# Tuning a helical minibinder against a cyanobacterial kinase

The target is a serine/threonine kinase from Cyanobacteriota, possibly just one domain of it.

Target sequence: MSEVELSSAFGADYTLLRDLLAAGKWKEADDETRLVMLKVADRESIGWLNEDSIKELPCTDLRTIDQLWVTYSQGRFGFSVQKRIYDEVGRDWETMGDRVGWRSGKKWLSLSSLTYNIDAPIGHLPGSGVWVTSLVWGLWSKSAENFYSRVEICKL

Starting binder, 68 residues: QLSIRELAQRLIQLLVEYRNGDVSAESVLQLAYQVLAALDESGADNPEFREIRRFVREAMTLVREEQQ

Computed backbone of the complex, before any changes:
């Protein structure tokens, strides 16, 4: 298994996220992803990202997070995987939710109702990491467009 | 007693629960009004509070539109 380099533009420590992913603690890894994204955006006290902070997310950190998820999920999870699916479905947010398993029966699943194991649909995780990329994650397609545009800019 | 930031953070969590079908639109709107009232009572006009107010109003608009 290739070793993932834990690089950060601002000195964030990714060892906890790596250890959680290596241990298969998917829910905890999703929570840690949310927290580290807020940390690298300097928005921990506020608790969400706005449009400007999404557009300024450091590419180094996004890449580190993505490579950890991709590596420890054997290619099934990660922002890069989600971006490819988002493009494949024509950037339709509801179809994206259906494809990655964030929706069931035309309803968005609660975070507690997501599937936190390796058998989840491709692209399913990180789930809660994406929700902090906007003031209202998962409710409005504009926030998803902003986030996945940043993923594309960073060439993930 | 929750600060304005803590109220806004709680609203974000409630919106996730609303989108997931776990709470009513009315519950979301009631908390949104509570955040706006706290902002008005503070009397402060700083960039962070303006961002929170904008967020709250956008959330209320989207929730109301979904109810129509």
């Amino acid at each position: 298994m290739s070793e993932v380099e834990l690089s950060s533009a601002f000195g964030a420590d990714y060892t906890l996220l790596r250890d959680l992913l290596a241990a298969g603690k998917w829910k905890e890894a999703d929570d840690e992803t949310r927290l580290v994204m807020l940390k690298v955006a300097d928005r921990e006290s506020i608790g969400w990202l706005n449009e400007d902070s999404i557009k300024e997310l450091p590419c180094t950190d996004l890449r580190t997070i993505d490579q950890l998820w991709v590596t420890y999920s054997q290619g099934r999870f990660g922002f890069s995987v989600q971006k490819r699916i988002y493009d494949e479905v024509g950037r339709d947010w509801e179809t994206m939710g259906d494809r990655v398993g964030w929706r069931s029966g035309k309803k968005w699943l609660s975070l507690s109702s997501l599937t936190y194991n390796i058998d989840a649909p491709i692209g399913h995780l990180p789930g809660s990491g994406v929700w902090v990329t906007s003031l209202v994650w998962g409710l409005w397609s504009k926030s998803a467009e902003n986030f996945y545009s940043r993923v594309e800019i960073c060439k993930l | 007693q929750l600060s304005i930031r803590e109220l806004a953070q709680r609203l974000i969590q409630l919106l996730v629960e609303y989108r997931n079908g776990d709470v009513s639109a009315e519950s979301v709107l009631q908390l949104a009004y509570q955040v706006l009232a706290a902002l008005d009572e503070s009397g402060a006009d700083n960039p962070e509070f303006r961002e929170i107010r904008r967020f709250v109003r956008e959330a209320m608009t989207l929730v109301r539109e979904e109810q129509q």

The site includes a target loop running from Arg43 to Asn50, another around Trp108, and a helical patch with Val136, Leu139 and Trp140. The binder faces it with helices 1 and 3.

All structures and binding outcomes here come from computation, not measurement. Each round mutates the best binder so far, called the reference, and is compared with it.

## Round 1

Ala8→Leu/Leu62→Tyr leaves predicted binding about unchanged. Leu8 rests on target Trp48, as alanine does, while position 62 trades target Trp140 for Leu139. The binder shifts and its Ile12 loses target Trp48, so the added bulk seems only to rearrange the packing.

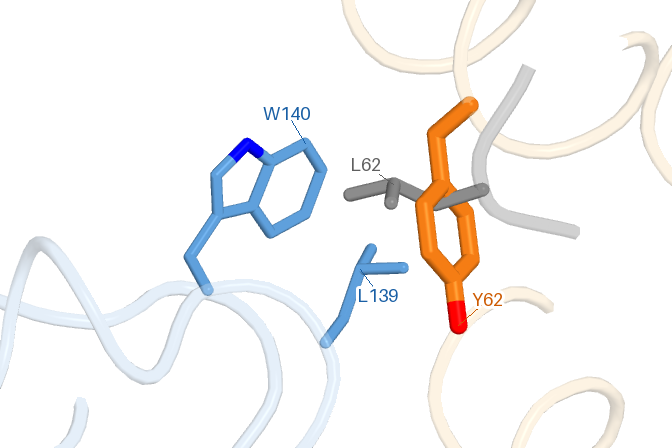
Leu62→Tyr near target Leu139 and Trp140, with the old side chain gray, the new one orange and target residues blue. These views use one predicted model apiece and draw its polar contacts as dashes; some don't hold up in repeat predictions, and the text doesn't count them.

## Round 2

Ala8→Met/Ile52→Lys scores level with the reference. Met8 keeps the contact with target Trp48, but Lys52 only grazes that ring. Binder Phe55 now reaches it, which may compensate.

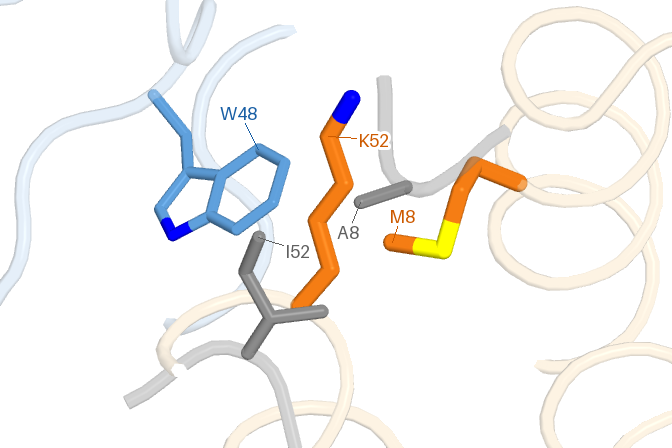
Ile52→Lys and Ala8→Met beside target Trp48.

## Round 3

Leu15→Tyr/Glu51→Ala underperforms in silico, and no reliable pose emerges. In the reference, Leu15 touches target Val136, while Glu51 forms a salt bridge with target Arg43 and a hydrogen bond with Asn50. Alanine can make neither bond, though the larger tyrosine could also be responsible.

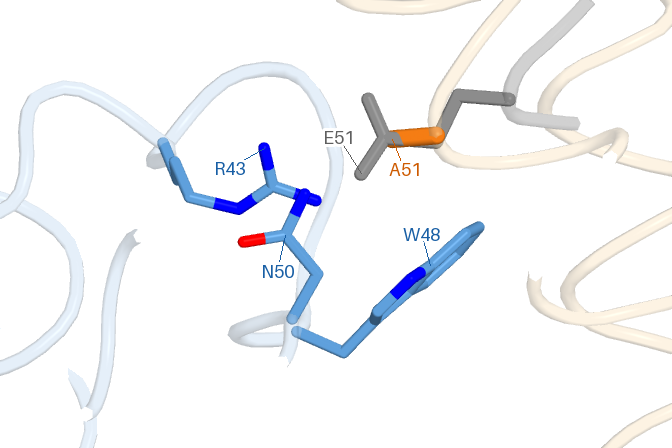
Glu51→Ala with target Arg43, Trp48 and Asn50.

## Round 4

With Ile12→Met/Arg19→His, predicted binding is essentially unchanged. Met12 keeps target Trp48 and adds Leu135. His19 hydrogen-bonds to target Trp108 but gives up Leu139, and binder Phe55 loses target Val136. The gains and losses may cancel.

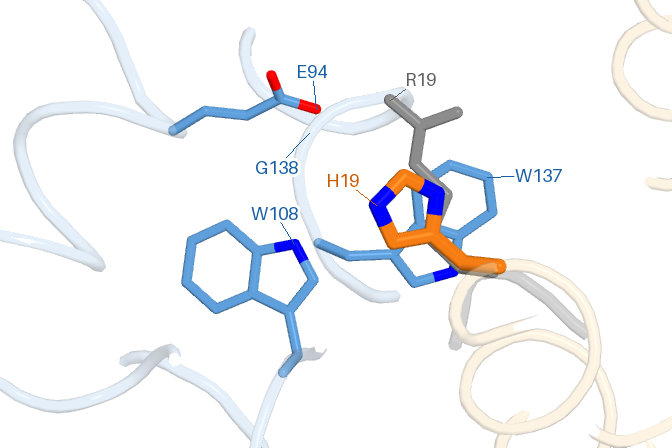
Arg19→His near target Glu94, Trp108, Trp137 and Gly138, with the old binder overlaid on the new pose.

## Round 5

Ala8→Phe/Phe55→Glu ties with the reference in silico. Phe8 lies against target Trp48, while Glu55 loses phenylalanine's contact with target Val136 and the binder shifts. Swapping a hydrophobic contact for a charge might look costly, and the contacts do not explain the tie.

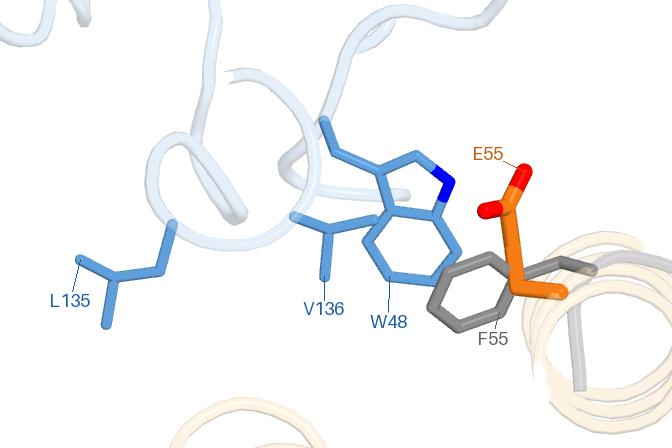
Phe55→Glu with target Trp48, Leu135 and Val136.

## Round 6

Asp22→Asn/Ile52→Asn is expected to hurt, and the binder cannot be placed with confidence. Asp22, in a binder loop, has no stable target contact here, whereas Ile52 sits against target Trp48. A short polar amide may cover that ring poorly, but neither mutation is isolated.

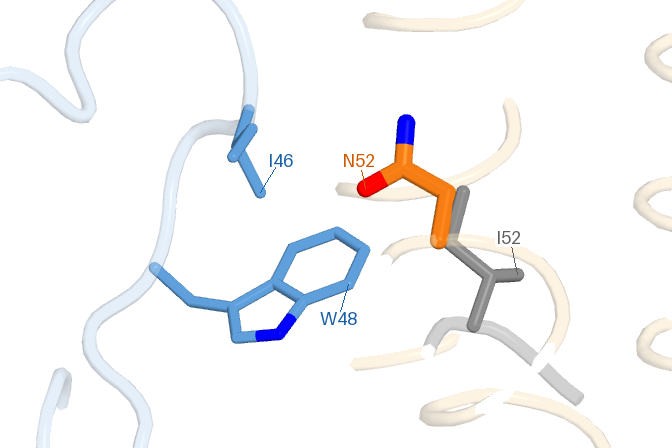
Ile52→Asn near target Ile46 and Trp48.

## Round 7

Arg19→Ile/Leu62→Glu makes no clear difference to predicted binding. Position 19 keeps target Leu139 and exchanges Trp108 for Gly138, while binder Asn20 picks up Trp108. Glu62 still touches target Trp140, so this contact apparently does not require leucine.

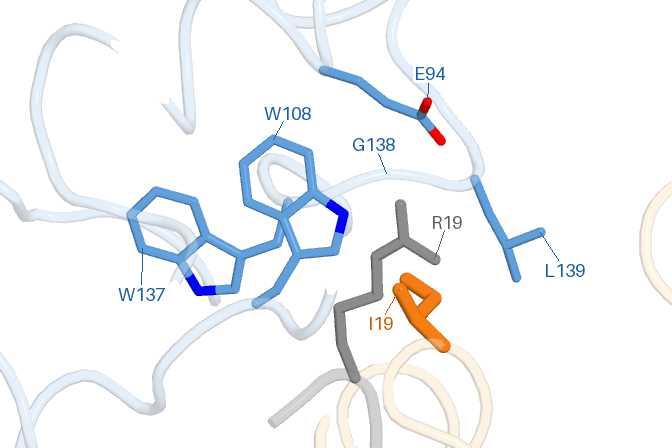
Arg19→Ile among target Glu94, Trp108, Trp137, Gly138 and Leu139.

## Round 8

Arg5→Lys/Gln9→Asp scores about the same as the reference. The pose shifts, and Lys5 only brushes target Ser45, which arginine rests against. Asp9 loses glutamine's hydrogen bonds to the backbone of target Ser45 and Ile46, surprisingly with no evident penalty.

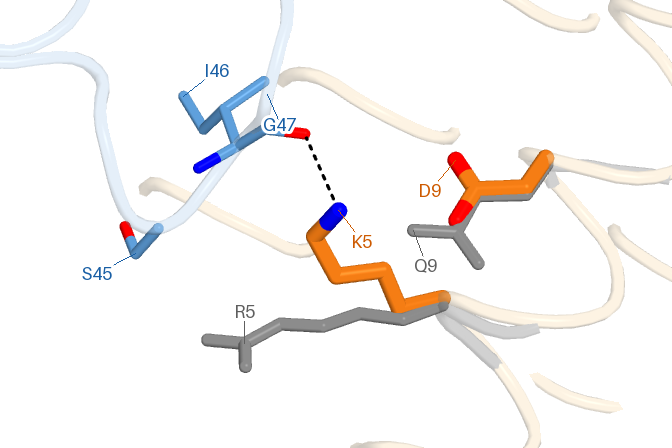
Arg5→Lys and Gln9→Asp by target Ser45, Ile46 and Gly47, with the old binder overlaid on the new pose.

## Round 9

For Phe55→Tyr/Leu62→Ile, predicted binding is again unchanged. The ring at 55 moves from target Val136 to Trp48 and Asn50, and Ile62 stays on target Trp140. Both swaps are conservative, and the first seems to trade one contact for a comparable one. The starting design remains the reference.

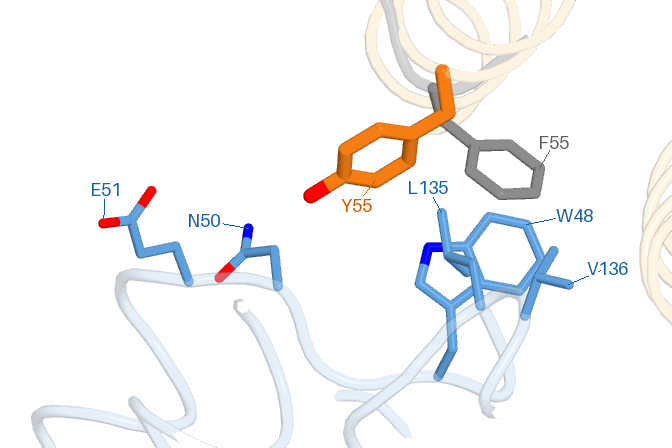
Phe55→Tyr with target Trp48, Asn50, Glu51, Leu135 and Val136.

## Round 10

Arg5→Lys/Gln9→His outperforms the reference by a wide margin in silico and replaces it. Lys5 hydrogen-bonds to both the side chain and backbone of target Ser45. His9 retains a bond to the backbone of target Ile46 and lies against Gly47 and Trp48. Binder Glu48 also gains a bond to target Ser45.

Round 8 has the same lysine without the gain, so the residue at 9 matters. Histidine's flat, hydrogen-bonding ring plausibly seats the helix on this loop, letting Lys5 engage.

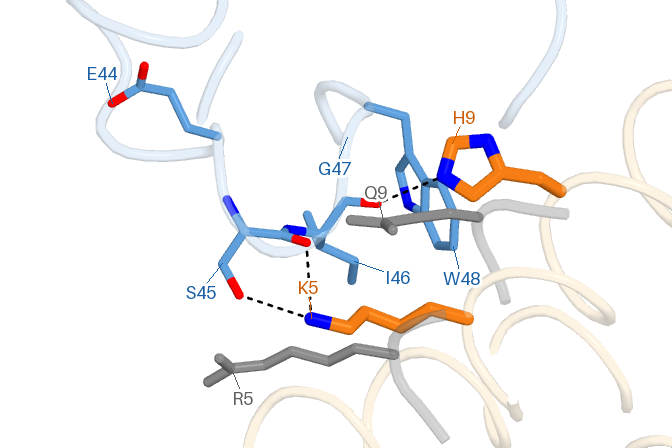
Gln9→His and Arg5→Lys along target Glu44, Ser45, Ile46, Gly47 and Trp48.

## Round 11

Glu48→Arg/Glu51→Gly sharply reduces predicted binding, leaving no dependable pose. Binder Glu48 bonds to target Ser45 in the reference, and Glu51 to target Arg43, Trp48 and Asn50. Removing both acids while adding a positive charge probably disrupts this network, and glycine may also weaken the helix.

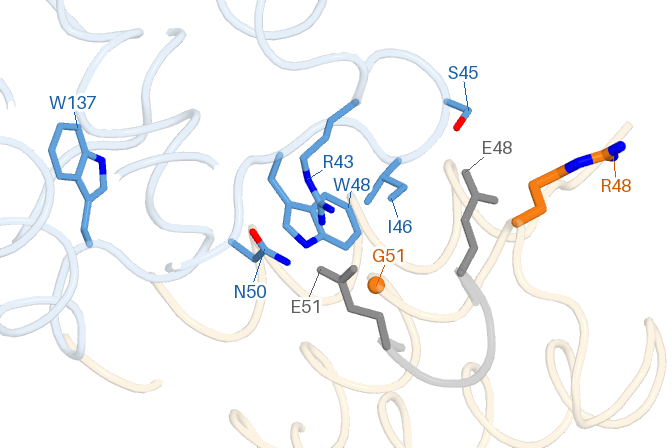
Glu51→Gly and Glu48→Arg facing target Arg43, Ser45, Ile46, Trp48, Asn50 and Trp137.

## Round 12

Arg19→Phe/Ile52→Phe scores far below the reference, with no trustworthy placement. Phe19 cannot make the salt bridge that Arg19 now forms with target Glu94, and Phe52 may crowd target Trp48 where isoleucine fits. Either could contribute.

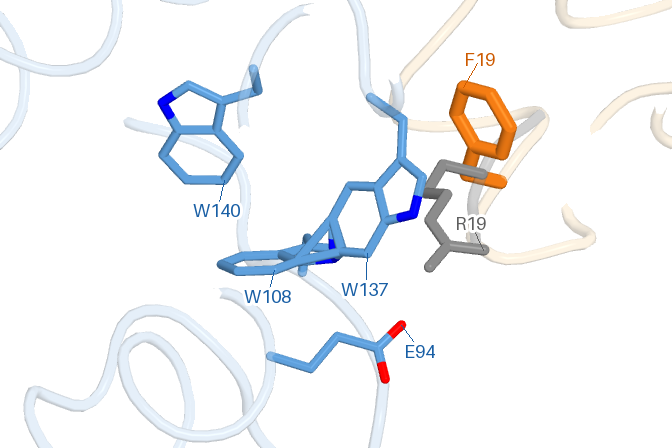
Arg19→Phe near target Glu94, Trp108, Trp137 and Trp140.

## Round 13

Leu15→Val/Asn20→Val is expected to hurt considerably. The shorter Val15 loses target Leu139. Val20 touches target Trp108 and Leu109 but cannot reproduce asparagine's hydrogen bond to the Trp108 backbone. The binder shifts, breaking salt bridges from its Arg19 and Asp22 to target Glu94 and Lys107. Valine's poor helix propensity may add to the damage.

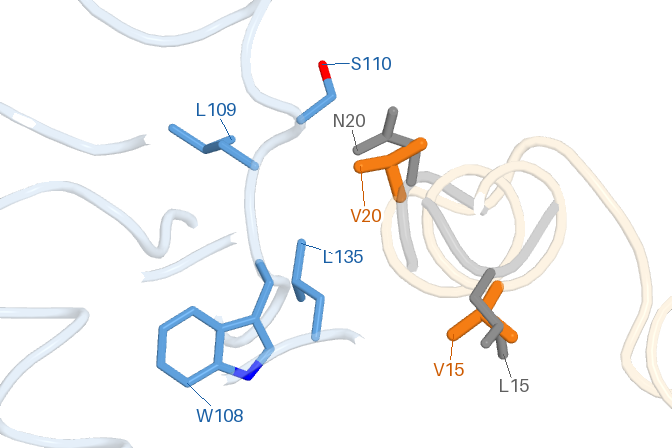
Asn20→Val and Leu15→Val near target Trp108, Leu109, Ser110 and Leu135, with the old binder overlaid on the new pose.

## Round 14

Arg19→Lys/Glu51→Gln underperforms badly in silico. Lys19 loses the salt bridge to target Glu94 and only skims Trp108. Gln51 still hydrogen-bonds to target Arg43 and Asn50, but lacks the charge for a salt bridge and drops its bond to Trp48. Neutralizing position 51 is a plausible cause, though not an isolated one.

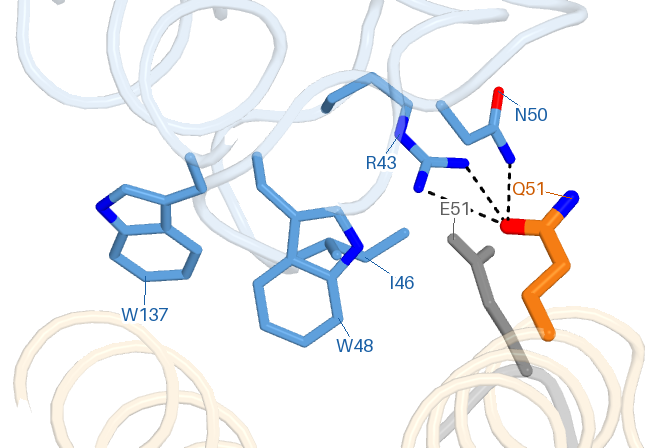
Glu51→Gln with target Arg43, Ile46, Trp48, Asn50 and Trp137.

## Round 15

Leu29→Phe/Glu48→Asp improves predicted binding, and both mutations carry forward. Position 29, on helix 2, has no stable target contact before or after. Binder Asp48 keeps glutamate's bond to target Ser45 and its contact with Ile46. The contacts do not explain the gain, which might reflect a less flexible acid or altered packing within the binder.

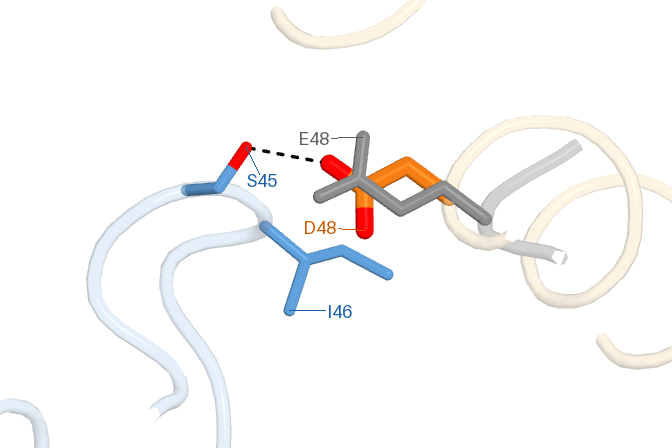
Glu48→Asp beside target Ser45 and Ile46.

## Round 16

Ile12→Met/Arg19→Lys scores above the reference and takes its place. Met12 keeps target Trp48 and exchanges Val136 for Val130, Trp131 and Thr133, suggesting that its flexible chain reaches further into this largely hydrophobic patch. Lys19 gives up target Glu94 and lies against Leu139 and Trp140, while binder Val63 and Glu66 also gain target Trp140.

Each mutation appears earlier without a gain, so the benefit may depend on the pairing or on the mutations adopted since.

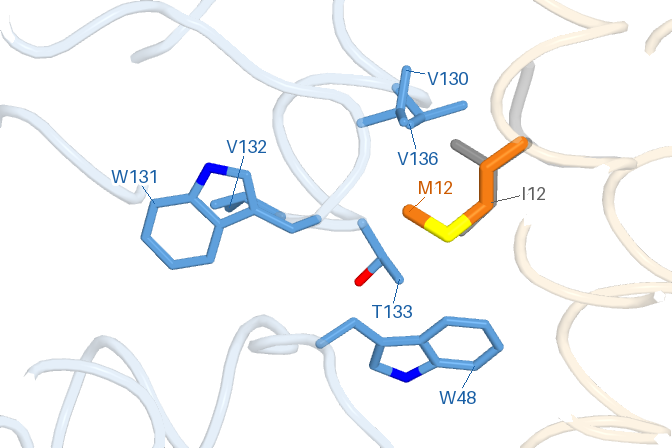
Ile12→Met among target Trp48, Val130, Trp131, Val132, Thr133 and Val136.

## Round 17

With Ile52→Met/Val63→Glu, predicted binding falls steeply and the pose becomes uncertain. In the reference, Ile52 meets target Trp48 and Val63 meets target Trp140. Replacing these compact branched residues with a flexible chain and a charge may disturb both tryptophan contacts.

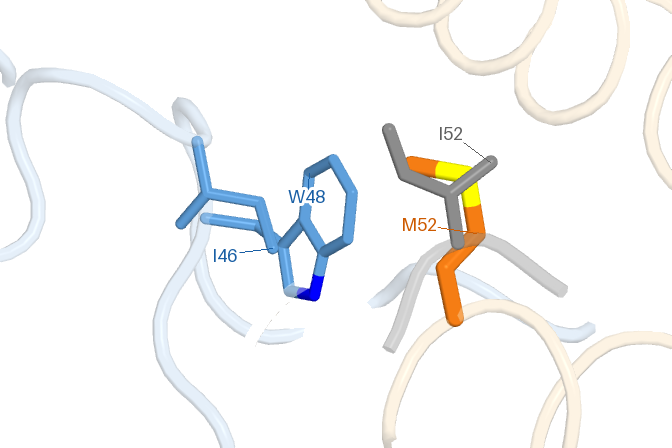
Ile52→Met near target Ile46 and Trp48.

## Round 18

Asp22→Pro/Glu51→Asp scores well below the reference. Pro22 loses the salt bridge to target Lys107. Asp51 keeps its bonds to target Arg43, Trp48 and Asn50 but loses Ile46, and the binder shifts. The shorter acid may pull it out of position, or proline may distort the binder's loop.

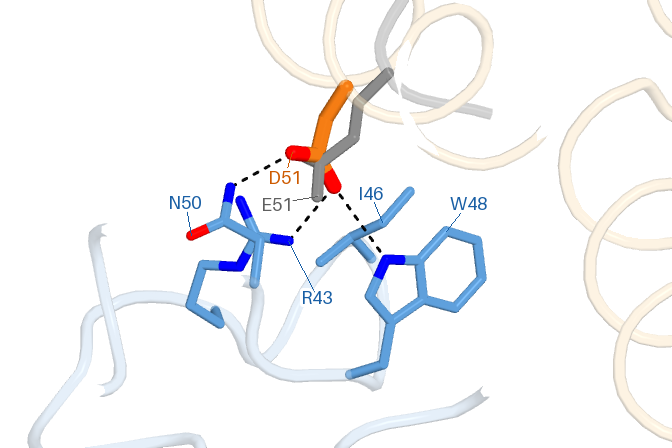
Glu51→Asp with target Arg43, Ile46, Trp48 and Asn50.

## The resulting design

The best design comes from round 16 and carries Arg5→Lys/Gln9→His/Ile12→Met/Arg19→Lys/Leu29→Phe/Glu48→Asp. It far outperforms the start in silico, with a confidently modelled interface.

Final sequence: QLSIKELAHRLMQLLVEYKNGDVSAESVFQLAYQVLAALDESGADNPDFREIRRFVREAMTLVREEQQ

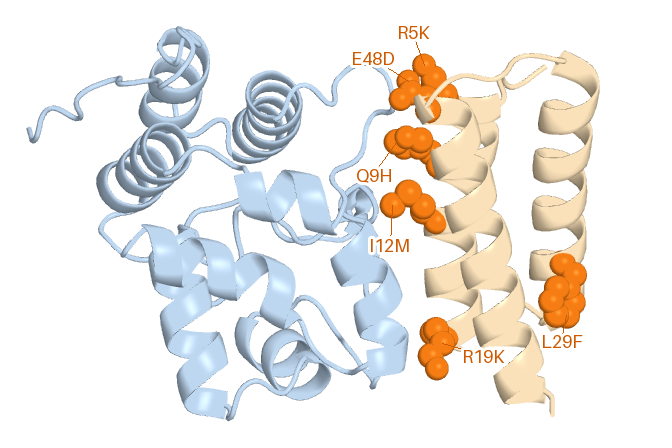
The final complex, with the target pale blue, the binder pale orange and side chains that differ from the start as orange spheres.

## What this target wants

Along the target's Arg43 to Asn50 loop, the predictions favor polar partners: binder Lys5 and Asp48 for target Ser45, and binder His9 for the backbone of target Ile46. Glutamate is favored at binder position 51, opposite target Arg43. Every pair that replaces it fares worse, even with aspartate.

Around the target's tryptophans, they favor mostly hydrophobic cover. Binder Met12, Ile52 and Phe55 meet target Trp48, while binder Leu15, Leu62, Val63 and the Lys19 side chain meet target Trp140. On the target's Trp108 loop, they favor keeping binder Asn20 for a backbone hydrogen bond and binder Asp22 for the salt bridge to target Lys107.

Binder positions 8, 55 and 62 tolerate substitution in the starting design, with no predicted gain. The predictions argue against tyrosine or valine at 15, against asparagine, phenylalanine or methionine at 52 (although lysine is tolerated), and against arginine at 48, proline at 22 or glutamate at 63. All were tested in pairs, so each individual warning is provisional.